The surface to keep in mind on our target, a glutaredoxin from Propionibacteriaceae, is a beta strand bearing two aspartates, together with the helices and loops beside it. A nanobody covers this patch. Nothing here comes from measurement: every structure and every effect on binding is a prediction.

Here is the target: MDMTHHPPTTAETNVSGLPGVTLLVTTGCQYCEDARSELSARSSRAELDLDIVSVGSAYGKALQAAHRPAMFPLVLIDGKRFSVGRLPRRKLDRALSKRAVR

And here is the starting nanobody, numbered sequentially rather than by an antibody scheme: DVQLVESGGGLVQPGGSLRLSCAASGFTLSRATMSWFRQAPGKEREFIGAIFWGSGYTYYAVSEKGRFTISRDNSKNTLYLQMNSLRPEDTAVYYCAAWVWDDDTDRLRATEYWGQGTLVTVSS

This is the structural model for those sequences.
Amino acid sequence: MDMTHHPPTTAETNVSGLPGVTLLVTTGCQYCEDARSELSARSSRAELDLDIVSVGSAYGKALQAAHRPAMFPLVLIDGKRFSVGRLPRRKLDRALSKRAVR
Amino acid sequence: DVQLVESGGGLVQPGGSLRLSCAASGFTLSRATMSWFRQAPGKEREFIGAIFWGSGYTYYAVSEKGRFTISRDNSKNTLYLQMNSLRPEDTAVYYCAAWVWDDDTDRLRATEYWGQGTLVTVSS
């Protein structure tokens, strides 16, 4: 009876309900490397799904134009702006715990 | 060999609807962030929206205002763009694109692939 929901099809075996985190990075960015390391570790522990996007890609350029981050990295959680610059780990913990039941 | 092939374009009247398809081969959609772009004559390529590989979350450019819906069918390895309430200013070549990771374990490098495009003409 789910006519308003468009779930992934049967071939989508990894629809997890985990928070989707997008990390927009640029070259020569120390905060980007720190954030990538931290978010990758969380992803390997199944706390989130991580998407790393280079500002050099067309998608990355679109994200940069839409969000106009004052600094890198830009982090989105489920498409919503979460942070720029140094990854705020305590704030991230709170955001992830609210979505862990999904 | 990665390939993206758009289809479903054509001539449609203002107010009409059209569904575009992007058939992917050489990778599974679960390994990619897929997106739609368009390019109208004389204008720069414009981002429409994207679908996140994990949760299937969709993200749209603000200008679309809910007229367009991105979906995917992983069993058919196909991305869709449903366009409703079409207007003449939606006339453009529509492209699908994929950001496919070279190594899924570290996601440090990716290759960007583009389809050939499909023309949508909205005209009375």

The binder's CDR2 and CDR3 loops meet the strand from target Asp49 to Ser54, while framework aromatics cover the helix at target Ala58 and Tyr59. Each step mutates the working design, the best one so far.

We begin with Y57S, which gives a poorer predicted binder. In CDR2, Tyr57 rests against target Asp78 and Gly79 and hydrogen-bonds to the Asp78 backbone. With serine the binder cannot be placed reliably, perhaps because it loses that support.

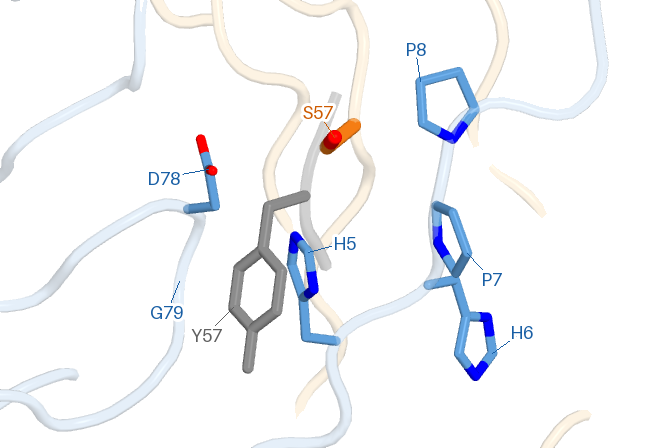
Y57S near target Asp78 and Gly79, with the old side chain gray, the new one orange and target residues blue. The close-ups each come from a single predicted structure, whose polar contacts are dashed; the text goes by what most predictions agree on, which may be fewer bonds.

With F52Y, G54F and R107T, the nanobody is expected to be a much weaker binder. Its Phe52 normally lies against target Gly20, Asp49 and Asp51, Gly54 grazes Asp49, and Arg107 reaches the same strand. No dependable pose emerges, and we cannot single out one mutation.

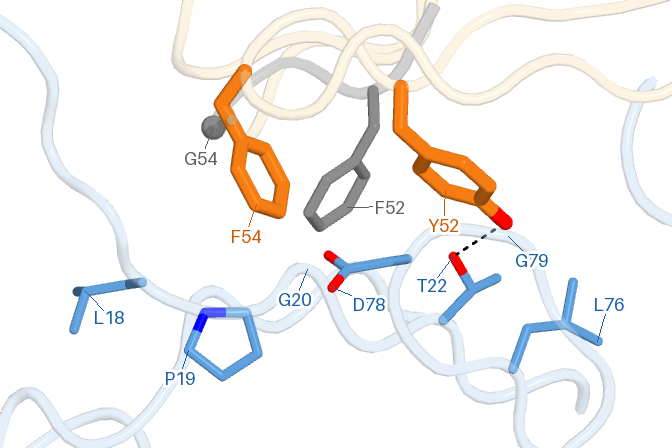
F52Y and G54F near target Gly20, Thr22 and Asp78.

R107S alone makes a poorer predicted binder. This CDR3 arginine hydrogen-bonds to the backbone of target Leu50 and leans on Ile52. Serine may be too short to do either, though its pose is uncertain.

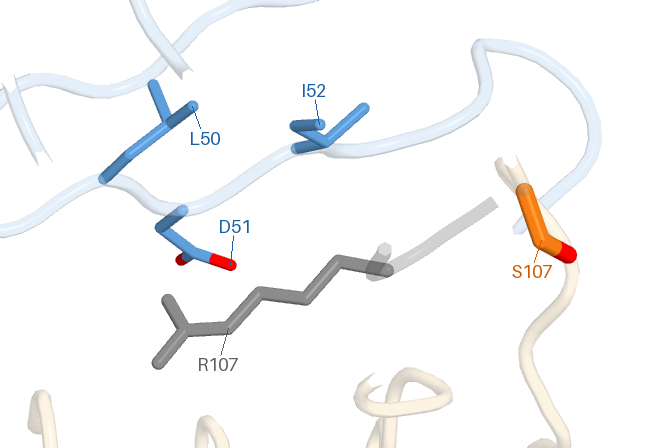
R107S, overlaid on the earlier pose, with target Leu50 and Ile52.

Combining S55Y, Y57L and L108I yields a far poorer predicted binder. These replace a lightly engaged serine, the tyrosine at target Asp78 and the leucine against target Arg36. Without a trustworthy pose, the cause stays open.

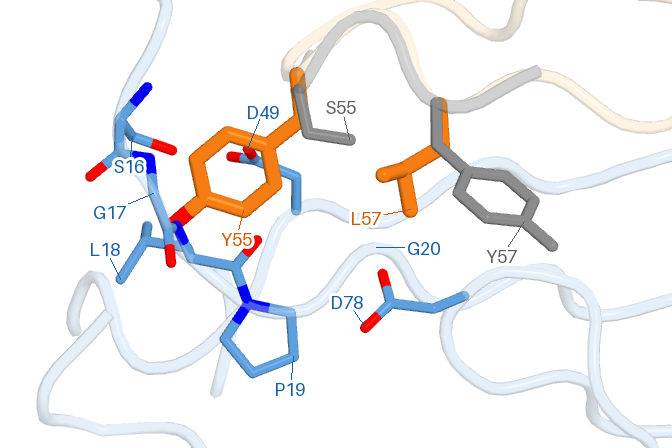
Y57L and S55Y, overlaid on the earlier pose, near target Asp49 and Asp78.

Next is R109G, and this variant is expected to be a stronger binder. Neither residue at this CDR3 position touches the target steadily. Elsewhere, binder Glu112 gains a hydrogen bond to the backbone of target Tyr59, while binder Arg72 loses its salt bridge to target Glu12. Glycine may let the loop settle differently. We carry it forward.

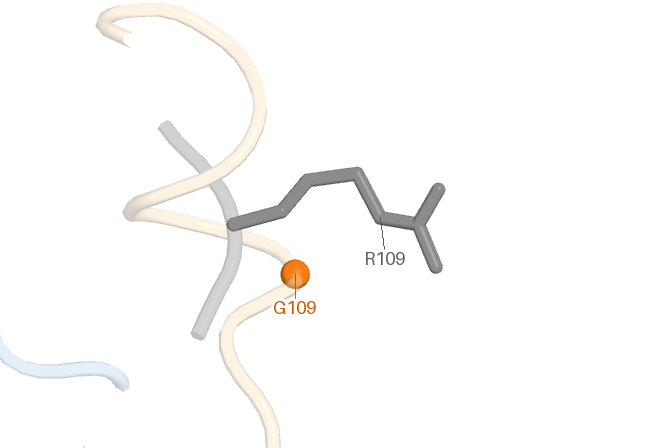
R109G, with no target residue close enough to draw.

Adding W53Y, Y57D and T58R produces a much poorer predicted binder. Beforehand, binder Trp53 covers target Asp49 and Asp51, Tyr57 meets Asp78, and Thr58 brushes Glu12. The new aspartate might repel target Asp78, but the pose is too uncertain to say.

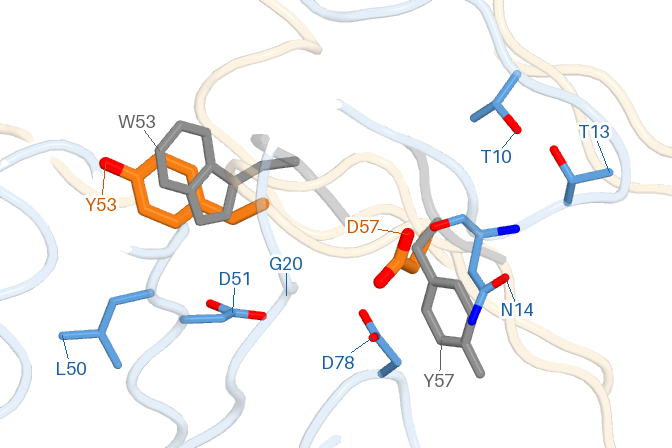
Y57D and W53Y, overlaid on the earlier pose, near target Asp51 and Asp78.

The variant with F52N, R107Y and L108E is expected to be a weaker binder. In a shifted pose, its Tyr107 adds contacts with target Val25, Glu33 and Arg36. But Asn52 keeps only target Asp51 of the phenylalanine's partners, and Glu108 gives up leucine's packing against target Val25 and Arg36. The losses seem to outweigh the gains.

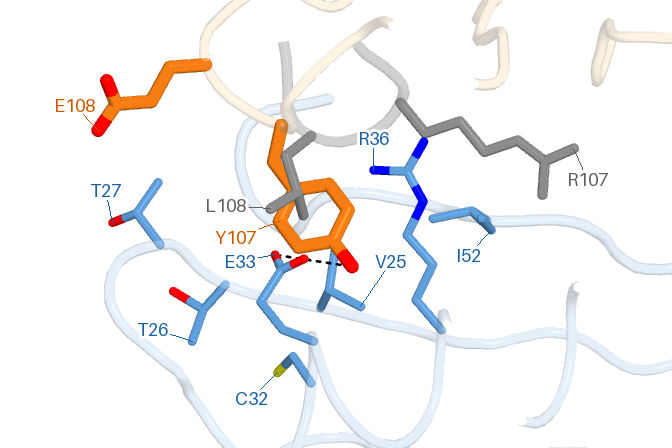
R107Y and L108E near target Val25, Glu33 and Arg36, with the old binder overlaid on the new pose.

G54K, Y59V and L108W make a poorer predicted binder. The nanobody docks differently, with its Val59 against target Ala62, Ala65 and Ala66. Its Lys54 finds no steady partner, and Trp108 loses the leucine's contacts.

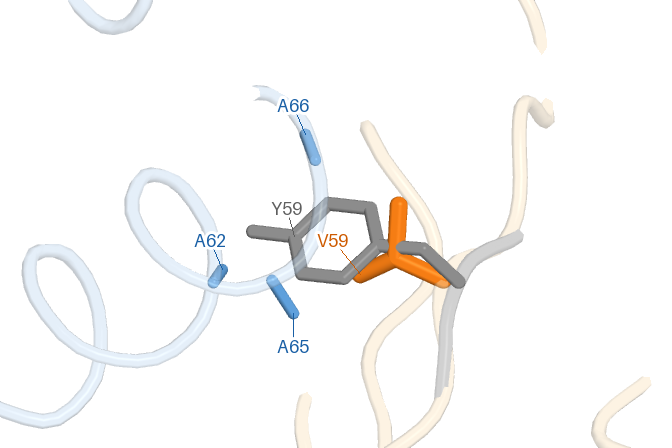
Y59V near target Ala62, Ala65 and Ala66, with the old binder overlaid on the new pose.

Now take Y57R, a far poorer predicted binder. Arginine turns packing against target Asp78 into a salt bridge, but the pose shifts. Binder Trp53 leaves target Asp51, and Glu112 loses its bond to target Tyr59. An attractive charge pair can apparently cost more than it brings.

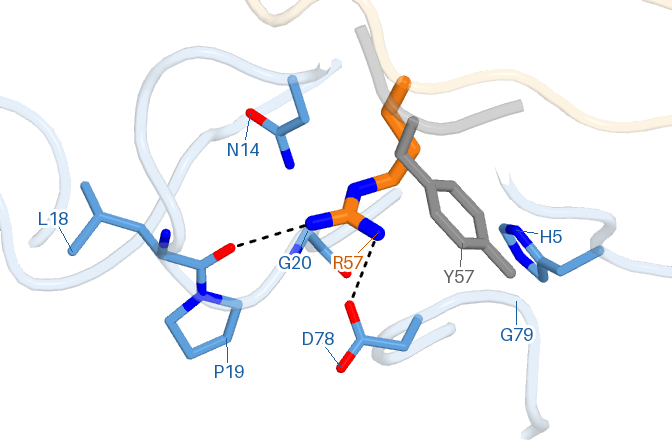
Y57R near target Leu18, Gly20 and Asp78.

With F52R, W53R and Y57S, the nanobody is expected to be a much stronger binder. Where two aromatic rings lay against the acidic strand, both arginines now form salt bridges with target Asp49. Arg52 also hydrogen-bonds to target Thr22 and the backbones of Val21 and Asp49. Binder Ser57, unfavorable alone earlier, just grazes target His5 and Pro8. Matching charges plausibly explains the gain, though the mutations arrive together. All three join the working design.

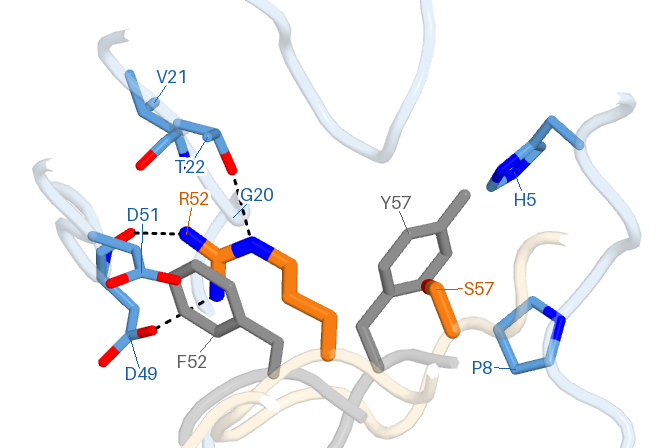
F52R and Y57S near target His5, Thr22 and Asp49.

T58S, Y59Q and W99Y give a roughly equal predicted binder. Its Ser58 preserves a backbone pairing with target His6, and Gln59 stays against target His5. In CDR3, Tyr99 keeps tryptophan's hydrogen bond to the target Ile52 backbone and much of its packing, which may explain the tie. The working design stands.

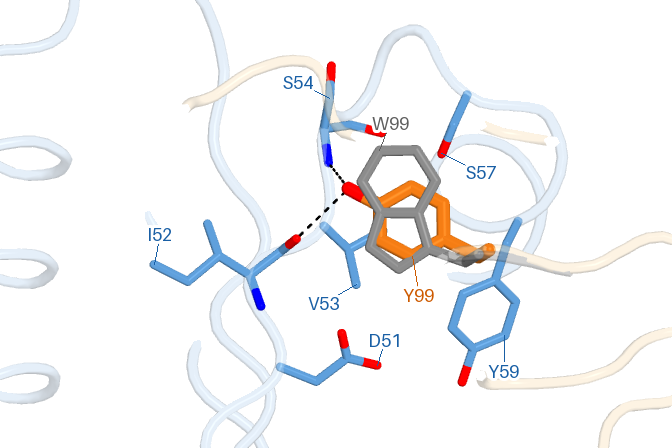
W99Y near target Ile52, Ser54 and Tyr59.

From R53S, G54L and Y59H we get a far poorer predicted binder. Its Ser53 loses the salt bridge to target Asp49, Leu54 now presses against that aspartate, and His59 trades target His5 for Leu63. The pose shifts and CDR3 loses some strand contacts. Lost charge and added bulk could both contribute.

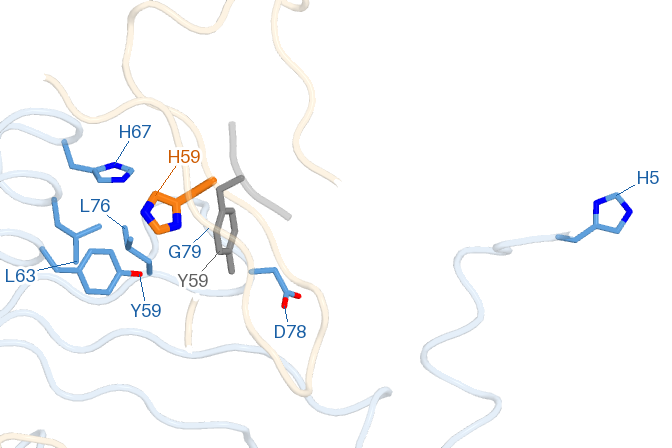
Y59H near target His5, Leu63 and Gly79.

With W99H, the design is expected to bind about as well as before. Histidine gives up the contacts along target Ile52 to Ser54 and rests on target Tyr59. Binder Phe47 also meets that tyrosine, and the Arg107 backbone bonds to target Arg36, perhaps compensating. Trp99 stays.

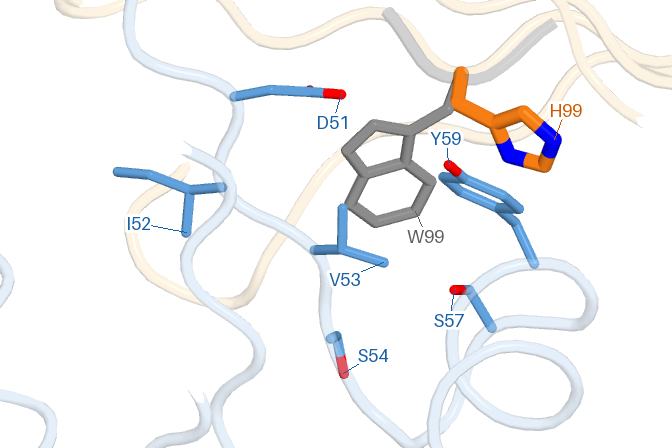
W99H near target Ile52 and Tyr59.

The reversal R52F leaves a much poorer predicted binder. Phenylalanine cannot supply arginine's salt bridge to target Asp49 or its side-chain hydrogen bonds, and no reliable pose appears. This isolates Arg52 as important in the working design.

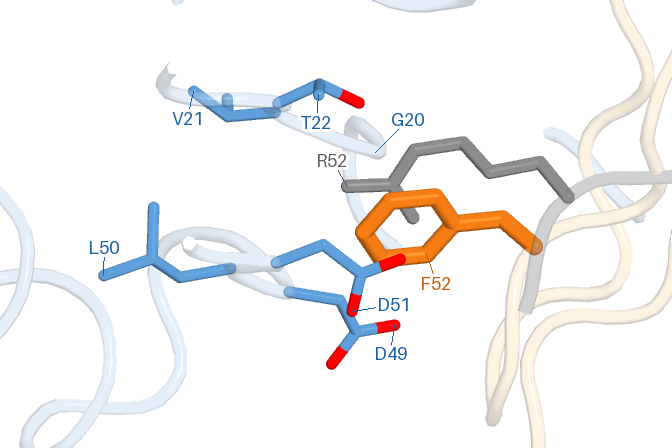
R52F near target Val21, Thr22 and Asp49.

Next door, the R53N variant is expected to be a far weaker binder. Asparagine still touches target Asp51, but the salt bridge to Asp49 goes, along with some CDR3 contacts. Polarity without arginine's charge and reach seems insufficient.

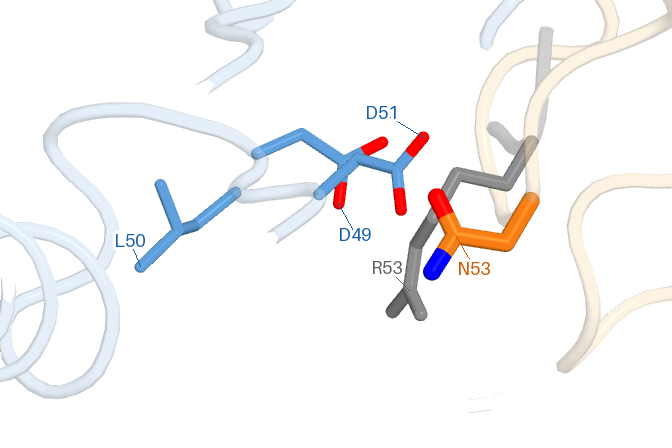
R53N near target Asp49 and Asp51.

R52T, S57T and E112F together make a much poorer predicted binder. They remove both the arginine at target Asp49 and the glutamate that hydrogen-bonds to the backbone of target Ala58 and Tyr59. The pose is unresolved, and the effects cannot be separated.

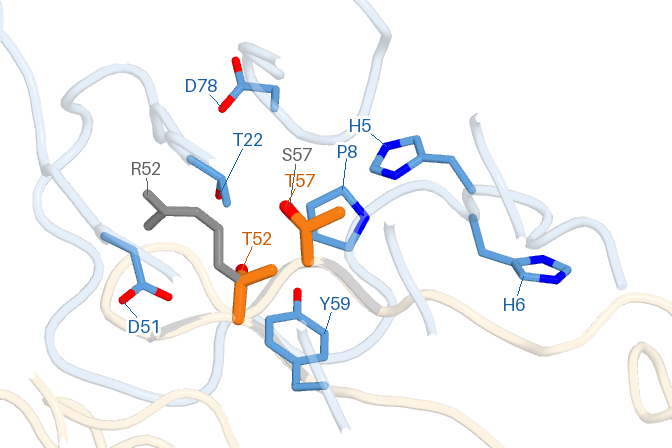
R52T and S57T, overlaid on the earlier pose, near target His5, Thr22 and Asp51.

With G54S, the nanobody is expected to be a much weaker binder. Glycine only skims target Asn14, whereas serine hydrogen-bonds to target Asp49. Yet the pose shifts, parting binder Arg53 from target Asp51 and binder Trp99 from target Ile52. CDR2 may need glycine's small size or backbone freedom here.

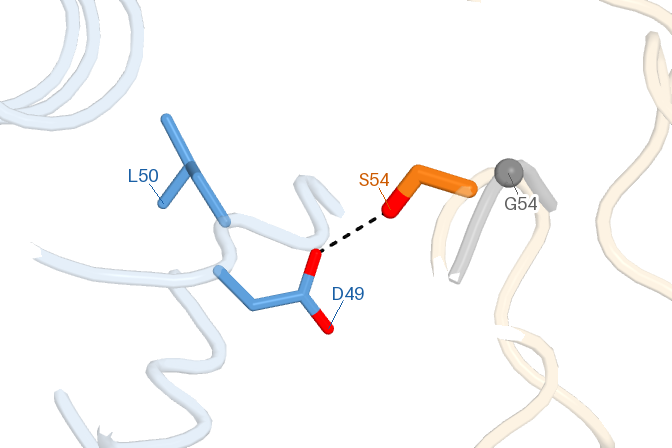
G54S near target Asp49 and Leu50, with the old binder overlaid on the new pose.

So the best design carries F52R, W53R, Y57S and R109G, and it is a far better predicted binder than the start, with a confidently modelled interface.

Its sequence is: DVQLVESGGGLVQPGGSLRLSCAASGFTLSRATMSWFRQAPGKEREFIGAIRRGSGSTYYAVSEKGRFTISRDNSKNTLYLQMNSLRPEDTAVYYCAAWVWDDDTDRLGATEYWGQGTLVTVSS

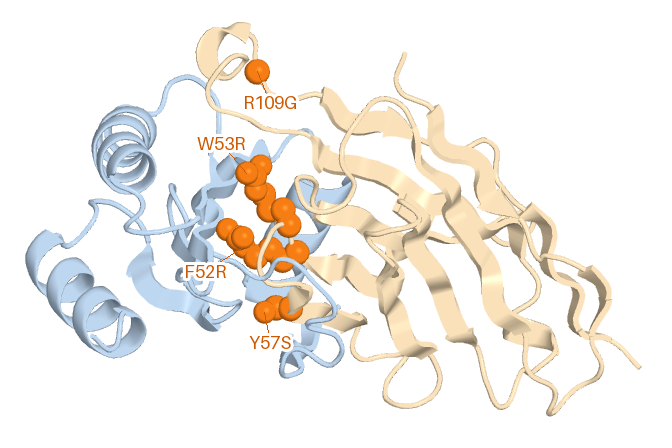
The final complex, with the target pale blue, the binder pale orange and the side chains changed from the start as orange spheres.

What does this target want from a binder? Above all, the predictions favor arginines at binder positions 52 and 53, facing target Asp49, with glycine beside them at 54. They also favor glycine over arginine at 109, apparently through an indirect effect. Position 99 is more tolerant, accepting tryptophan, histidine or, alongside other mutations, tyrosine.

Around that center, the favored model has binder Thr33 bonding to target Asp51, binder Asp106 pairing with target Arg36, and binder Glu112 and the framework aromatics holding the helix around target Ala58. The binder's backbone at 58, 60 and 62 pairs with the target's N-terminal tail. None of these supporting positions is tested alone.

The predictions discourage taking away either CDR2 arginine, adding a side chain at 54, or shortening Arg107, at least in the starting design. They also warn against judging a mutation by its own new salt bridge or hydrogen bond when the rest of the interface has to move to accommodate it.